Editing a minibinder against an RloB domain protein

The target is an RloB domain-containing protein from Gammaproteobacteria: MARKKLSRPNKKEKQTKFTTLLVVGEGQDDQAVIKHINQEFREDSAAIKPSIEKQSGGSPGNIITNAARKYEHIAYDKRYIVLDSDVPILQQDHDKARKHGYHIILWRPTSLEGALLDLLNENVLPHETSQQLKTRQHPRLDGKPDEPVSYRSLFPRTVLEQSRNASVNRVRDVLLGNP

The starting design is a minibinder of 65 residues: NIFDNPEKATEGELAHMKEQLDEWKKYIEQYRDSGRIDDEEYEEYMEIFRKYAEKYEKAKELLNQ

The site is mostly loops, including target residues S85 to L90, R108 to T110 and N121 to H127, with D118 on a nearby helix. The binder faces it with two helices and the loop between them. All structures and binding effects here are computed predictions, and none has been measured in a laboratory.

Each design makes one edit to the working design, the best so far, which at first is the starting sequence. Edits are always in the binder.

The W24Q variant is thought to leave the binder far less able to bind the target. W24, in the first helix, rests against the target's P126, a natural pairing of an aromatic face with a proline ring. With glutamine there, the complex cannot be modelled with confidence, so there are no new contacts to compare.

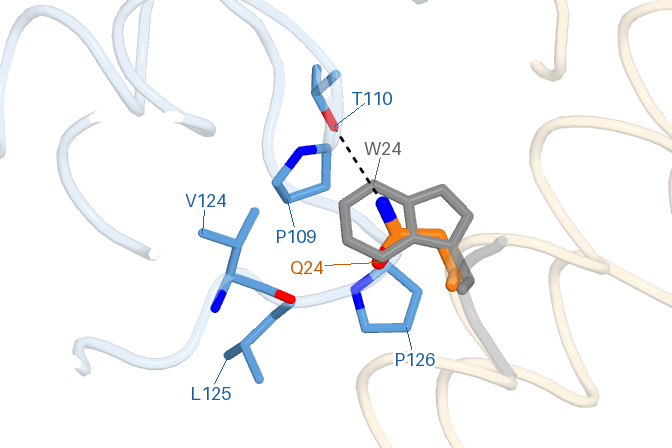
W24Q near target residues V124, L125 and P126, with the old side chain in gray, the new one in orange and the target's residues in blue. Each close-up shows one of several predicted models, with close polar atoms joined by dashes; a bond that most other predictions lack is treated as absent in the text.

Given F49V, in the second helix, the model expects improved binding. Both phenylalanine and valine only graze the target's P126, but the surroundings shift. Binder Y52 gains contact with P126 and Y31 with V124, while Y45 loses a hydrogen bond to N123 and I48 leaves H127. The smaller side chain may let its neighbors settle more comfortably. F49V joins the working design.

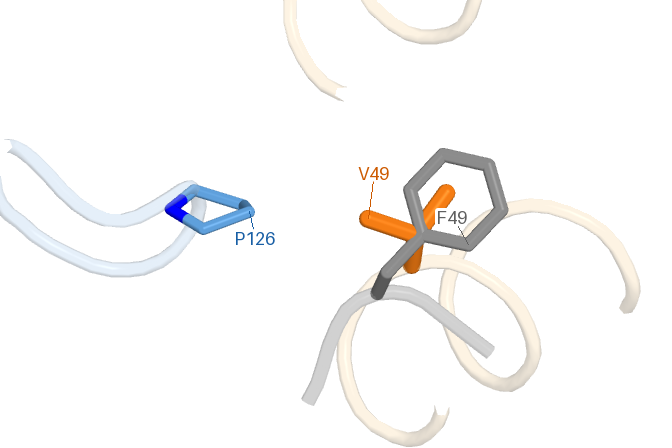
F49V beside target residue P126.

With H16F, predicted binding improves. In the first helix, phenylalanine lies against the target's D86, V87 and P88, just as histidine did, while binder R36 gives up a hydrogen bond to N123. The likely advantage is that a larger, less polar ring better suits the valine and proline. The working design now carries F49V and H16F.

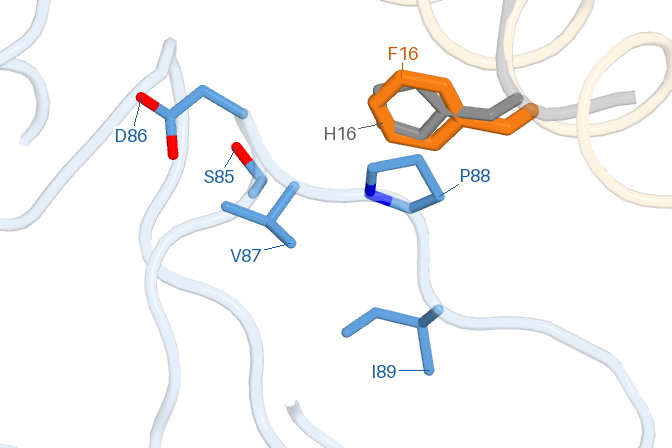
H16F beside the target loop from S85 to I89.

Assuming the binder acquires Y52H, the complex is expected to be less stable. Y52, in the second helix, covers the target's P126 and H127, whereas histidine keeps no lasting hold on the target. Its smaller ring probably falls short. R36 recovers its bond to N123, but the edit is dropped.

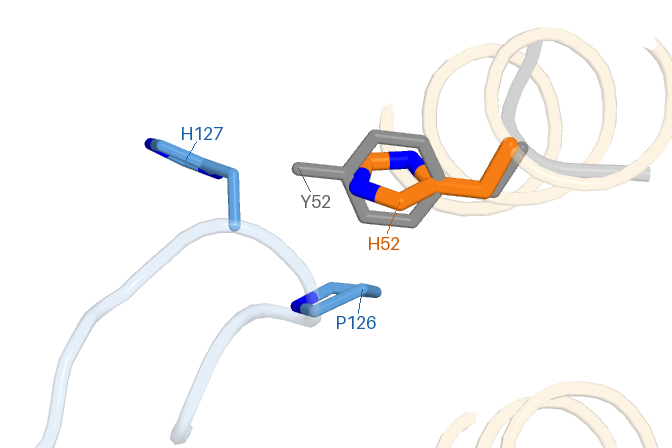
Y52H beside target residues P126 and H127.

Next is R36H, and the result is a far looser predicted binder than the working design. From the binder's loop, R36 forms a salt bridge with the target's D118 and hydrogen bonds to the D118 backbone and N121. Histidine still touches N121 but makes none of these bonds, perhaps for lack of reach or suitable geometry. Binder Y45 and Y52 lose target contacts too.

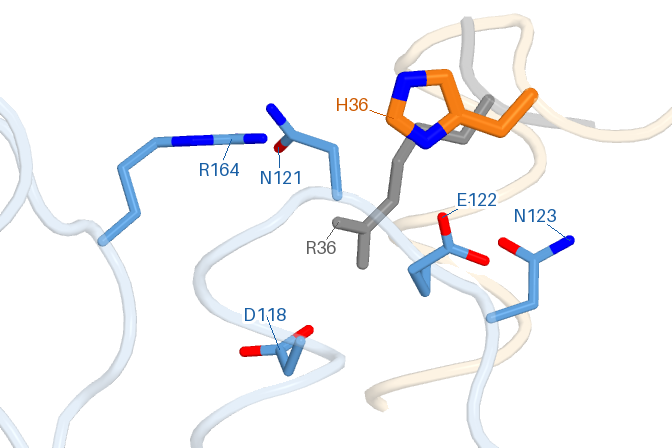
R36H among target residues D118, N121 and N123.

The complex with the R36K variant is modelled as binding far less tightly than the working design. Lysine keeps the positive charge, yet it merely leans on the target's N121, with no salt bridge or hydrogen bonds. Charge alone seems insufficient. Arginine's flat, branched tip can bond in several directions in a way that lysine's amine may not reproduce here.

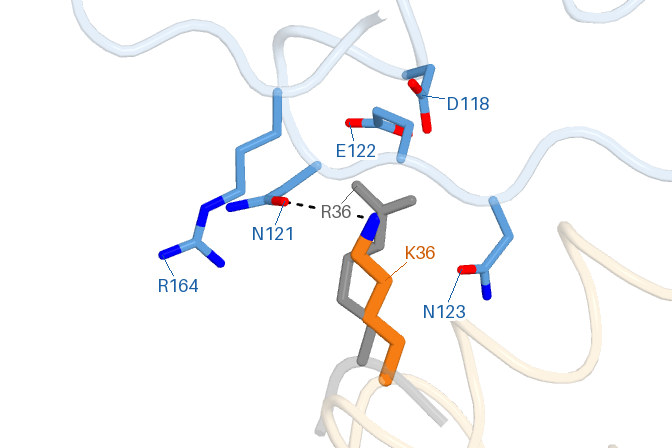
R36K among target residues D118, N121 and N123.

Y45W is thought to leave the binder much less able to bind. In the second helix, tryptophan meets the target's N123 and L125 as tyrosine did, so the local contacts do not explain the loss. Binder Y52 comes away from P126, which could mean the bulkier ring nudges the helix out of place.

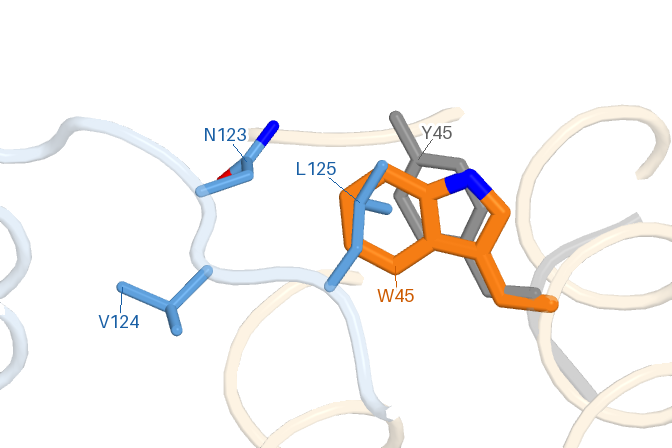
Y45W beside target residues N123, V124 and L125.

Given W24Q, this time alongside F49V and H16F, the model expects greatly diminished binding. Glutamine does touch the target's P126, as tryptophan did, and binder V49 closes in on it, but Y45 loses contact with N123. A narrow polar side chain is probably a poor substitute for a broad ring.

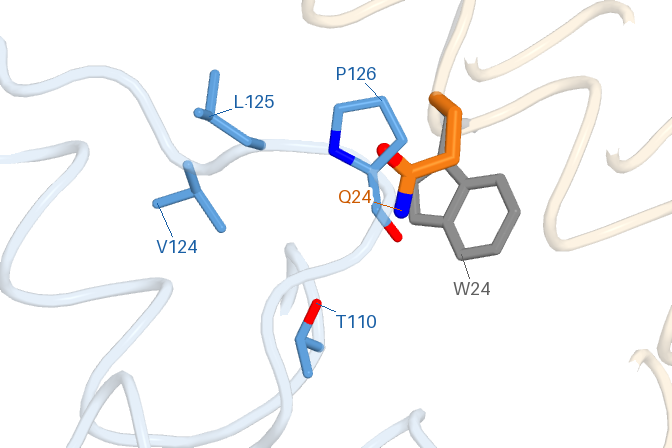
W24Q near target residues T110, L125 and P126.

With W24L, predicted binding weakens sharply. Leucine is hydrophobic and keeps contact with the target's P126, but binder Y52 slips off that proline and Y45 off N123. New hydrogen bonds from binder Q20 and R36 do not compensate. Tryptophan's size and flat shape appear to matter beyond its hydrophobicity.

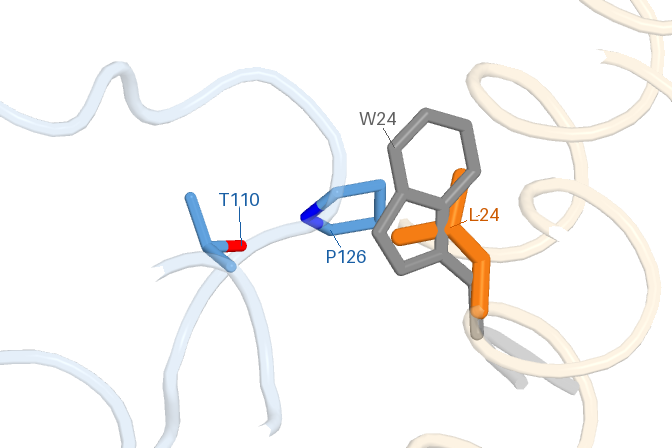
W24L near target residues T110 and P126.

Should the binder acquire E13L, the complex is predicted to be about as stable as before. E13, in the first helix, only brushes the target's L90, while leucine settles against P88. The new nonpolar contact brings no clear benefit, and the working design keeps glutamate.

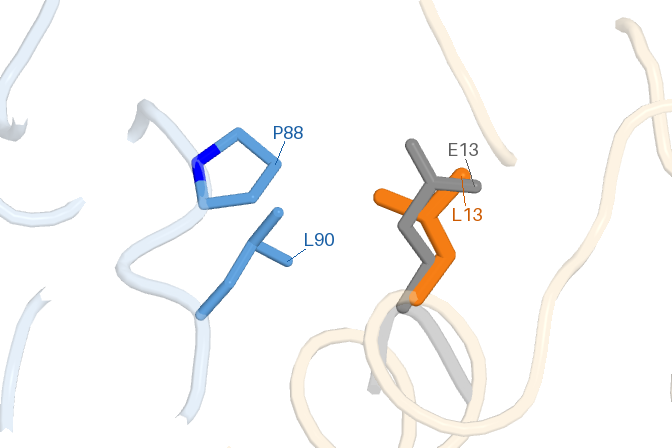
E13L near target residues P88 and L90.

F16S gives a looser predicted binder than the working design. Serine retains the target's P88 but loses D86 and V87, and a new contact between binder I2 and P88 does not make up for it. Together with the histidine comparison, this suggests that position 16 benefits from a large nonpolar surface.

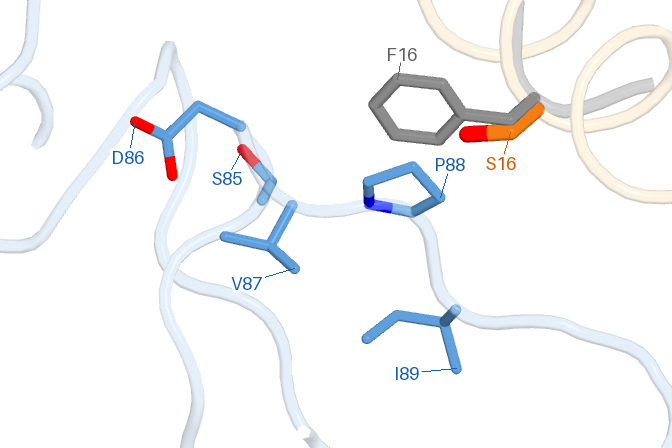
F16S beside the target loop from S85 to I89.

The complex with the R36Q variant is computed to bind about as tightly as the working design. Glutamine gives up arginine's bonds to the target's D118, but stays against N121 and hydrogen bonds to the N121 backbone, N123 and R164. The salt bridge therefore looks replaceable. What arginine and glutamine share, and histidine and lysine lack here, is a network of hydrogen bonds to the target. With no clear gain, R36 stays.

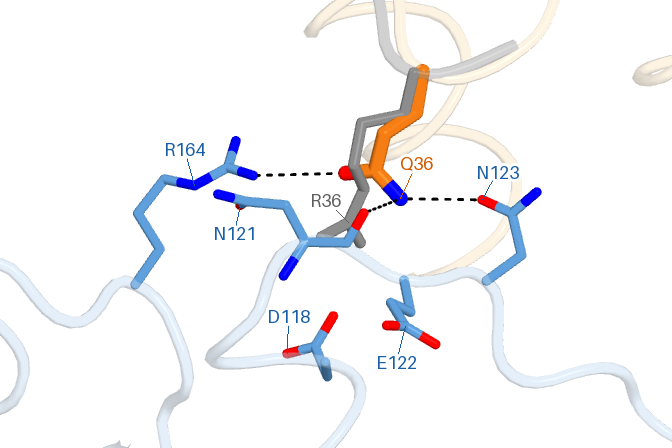
R36Q among target residues D118, N121, N123 and R164.

The G12P variant is thought to leave the binder roughly as able to bind as before. Glycine, early in the first helix, scarcely reaches the target's L90, whereas proline rests against it. Proline is often tolerated near the start of a helix, but the added contact earns no clear advantage and is not kept.

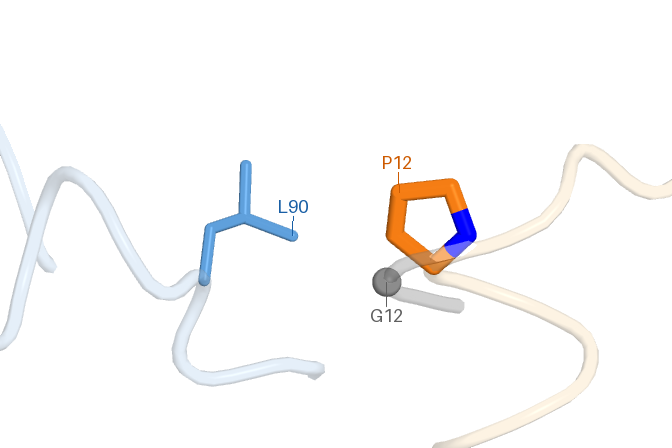
G12P beside target residue L90.

Given V49M, the model expects diminished binding. Methionine presses against the target's P126, which valine only skims, and binder Q20 and R36 gain hydrogen bonds. These additions do not explain the decline. Since valine also outperforms phenylalanine, a compact side chain may simply fit best here.

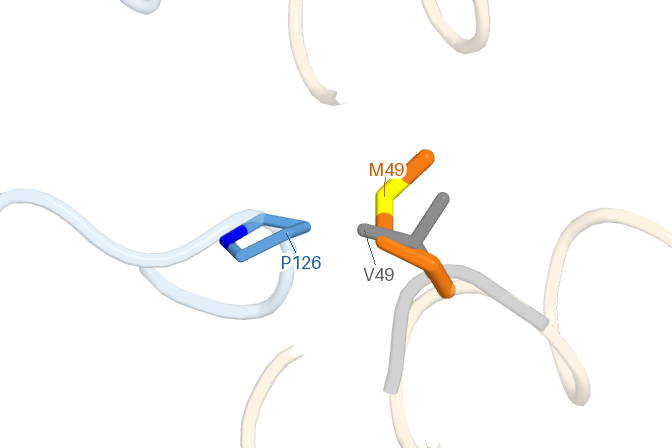
V49M beside target residue P126.

With Y31F, predicted binding weakens. The ring, in the first helix, stays against the target's N123, but removing the hydroxyl removes a hydrogen bond to the V124 backbone. That is the likeliest cause, although contacts also shift around binder F16, which trades D86 for I89.

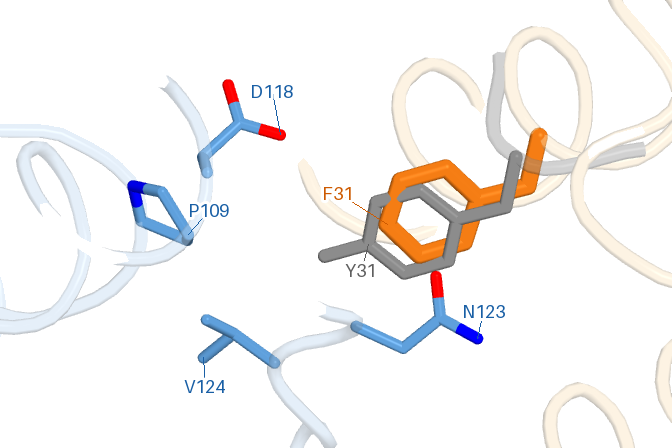
Y31F near target residues D118, N123 and V124.

If the binder acquires G12L, the complex is expected to be less stable. Leucine makes the contact with the target's L90 that glycine largely lacks. Proline does so too without a penalty, so the contacts leave this loss unexplained.

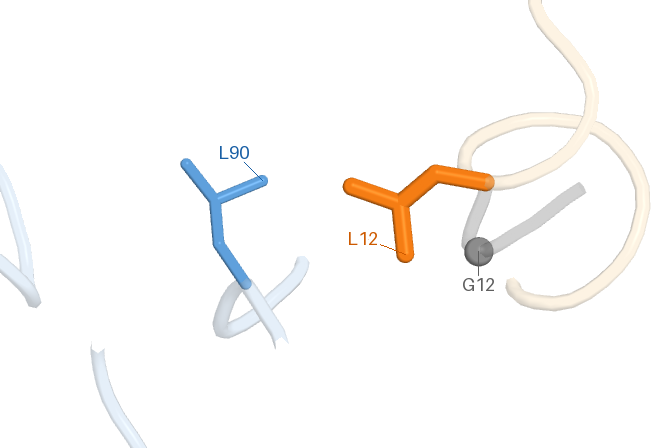
G12L beside target residue L90.

I48R yields a looser predicted binder than the working design. In the second helix, isoleucine's nonpolar contact with the target's P126 gives way to a hydrogen bond from arginine to H127, and binder Y45 loses contact with N123. Covering the proline seems to be worth more than the new polar bond.

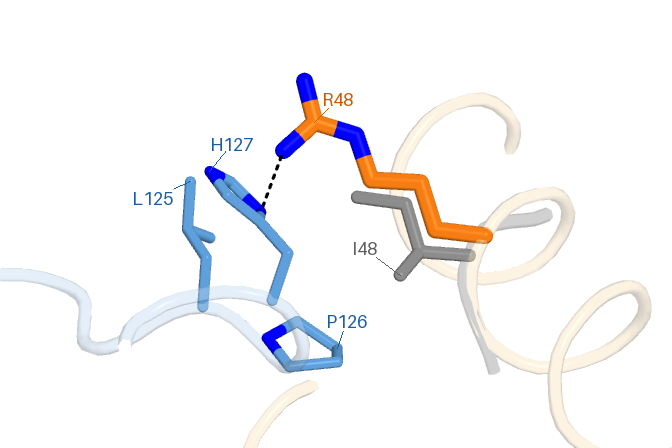
I48R near target residues L125, P126 and H127.

The complex with the W24I variant is modelled as binding far less tightly than the working design. Isoleucine still touches the target's P126, but as with leucine, binder Y45 leaves N123 and Y52 leaves P126. Tryptophan may both cover the proline and support the second helix in a way that the smaller replacements cannot.

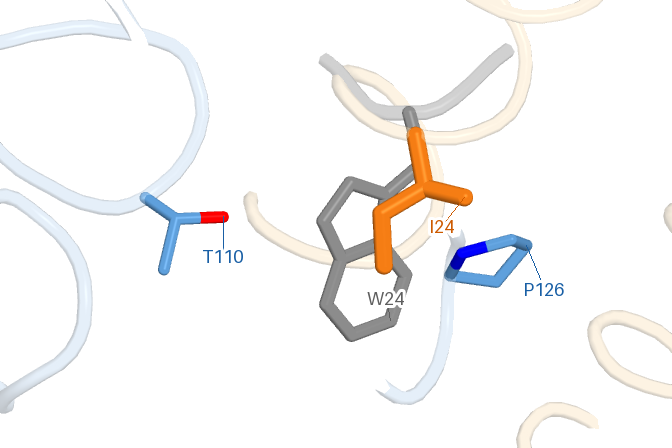
W24I near target residues T110 and P126.

The best design overall carries F49V and H16F. It is predicted to bind far better than the start, and its interface is modelled with confidence.

Its sequence is: NIFDNPEKATEGELAFMKEQLDEWKKYIEQYRDSGRIDDEEYEEYMEIVRKYAEKYEKAKELLNQ

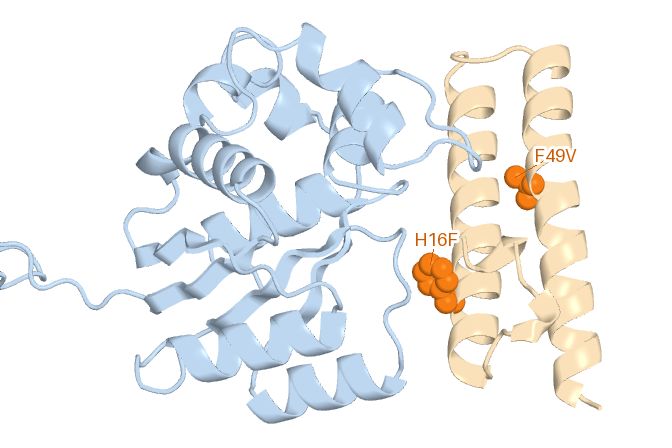
The whole final complex, with the target in pale blue, the binder in pale orange and the side chains that differ from the start as orange spheres.

The predictions favor a binder that surrounds the target's P126 with tryptophan at position 24, nonpolar isoleucine at 48 and tyrosine at 52, with a compact valine at 49. They favor a large nonpolar ring at 16 for the target's D86 to P88, tyrosine at 45 against N123 and L125, and tyrosine at 31 for its bond to the V124 backbone. Position 36 does best with a side chain that hydrogen bonds around N121, either arginine or glutamine. Binder E19, E23 and Y27 also engage the target's R108, though no edit tests their importance.

The edits to avoid, by the same predictions, are smaller side chains at 16, 24 or 52, bulkier ones at 45 or 49, histidine or lysine at 36, arginine at 48 and removal of the hydroxyl at 31. Extra nonpolar contact from positions 12 and 13 brings no predicted gain, and leucine at 12 is unfavorable.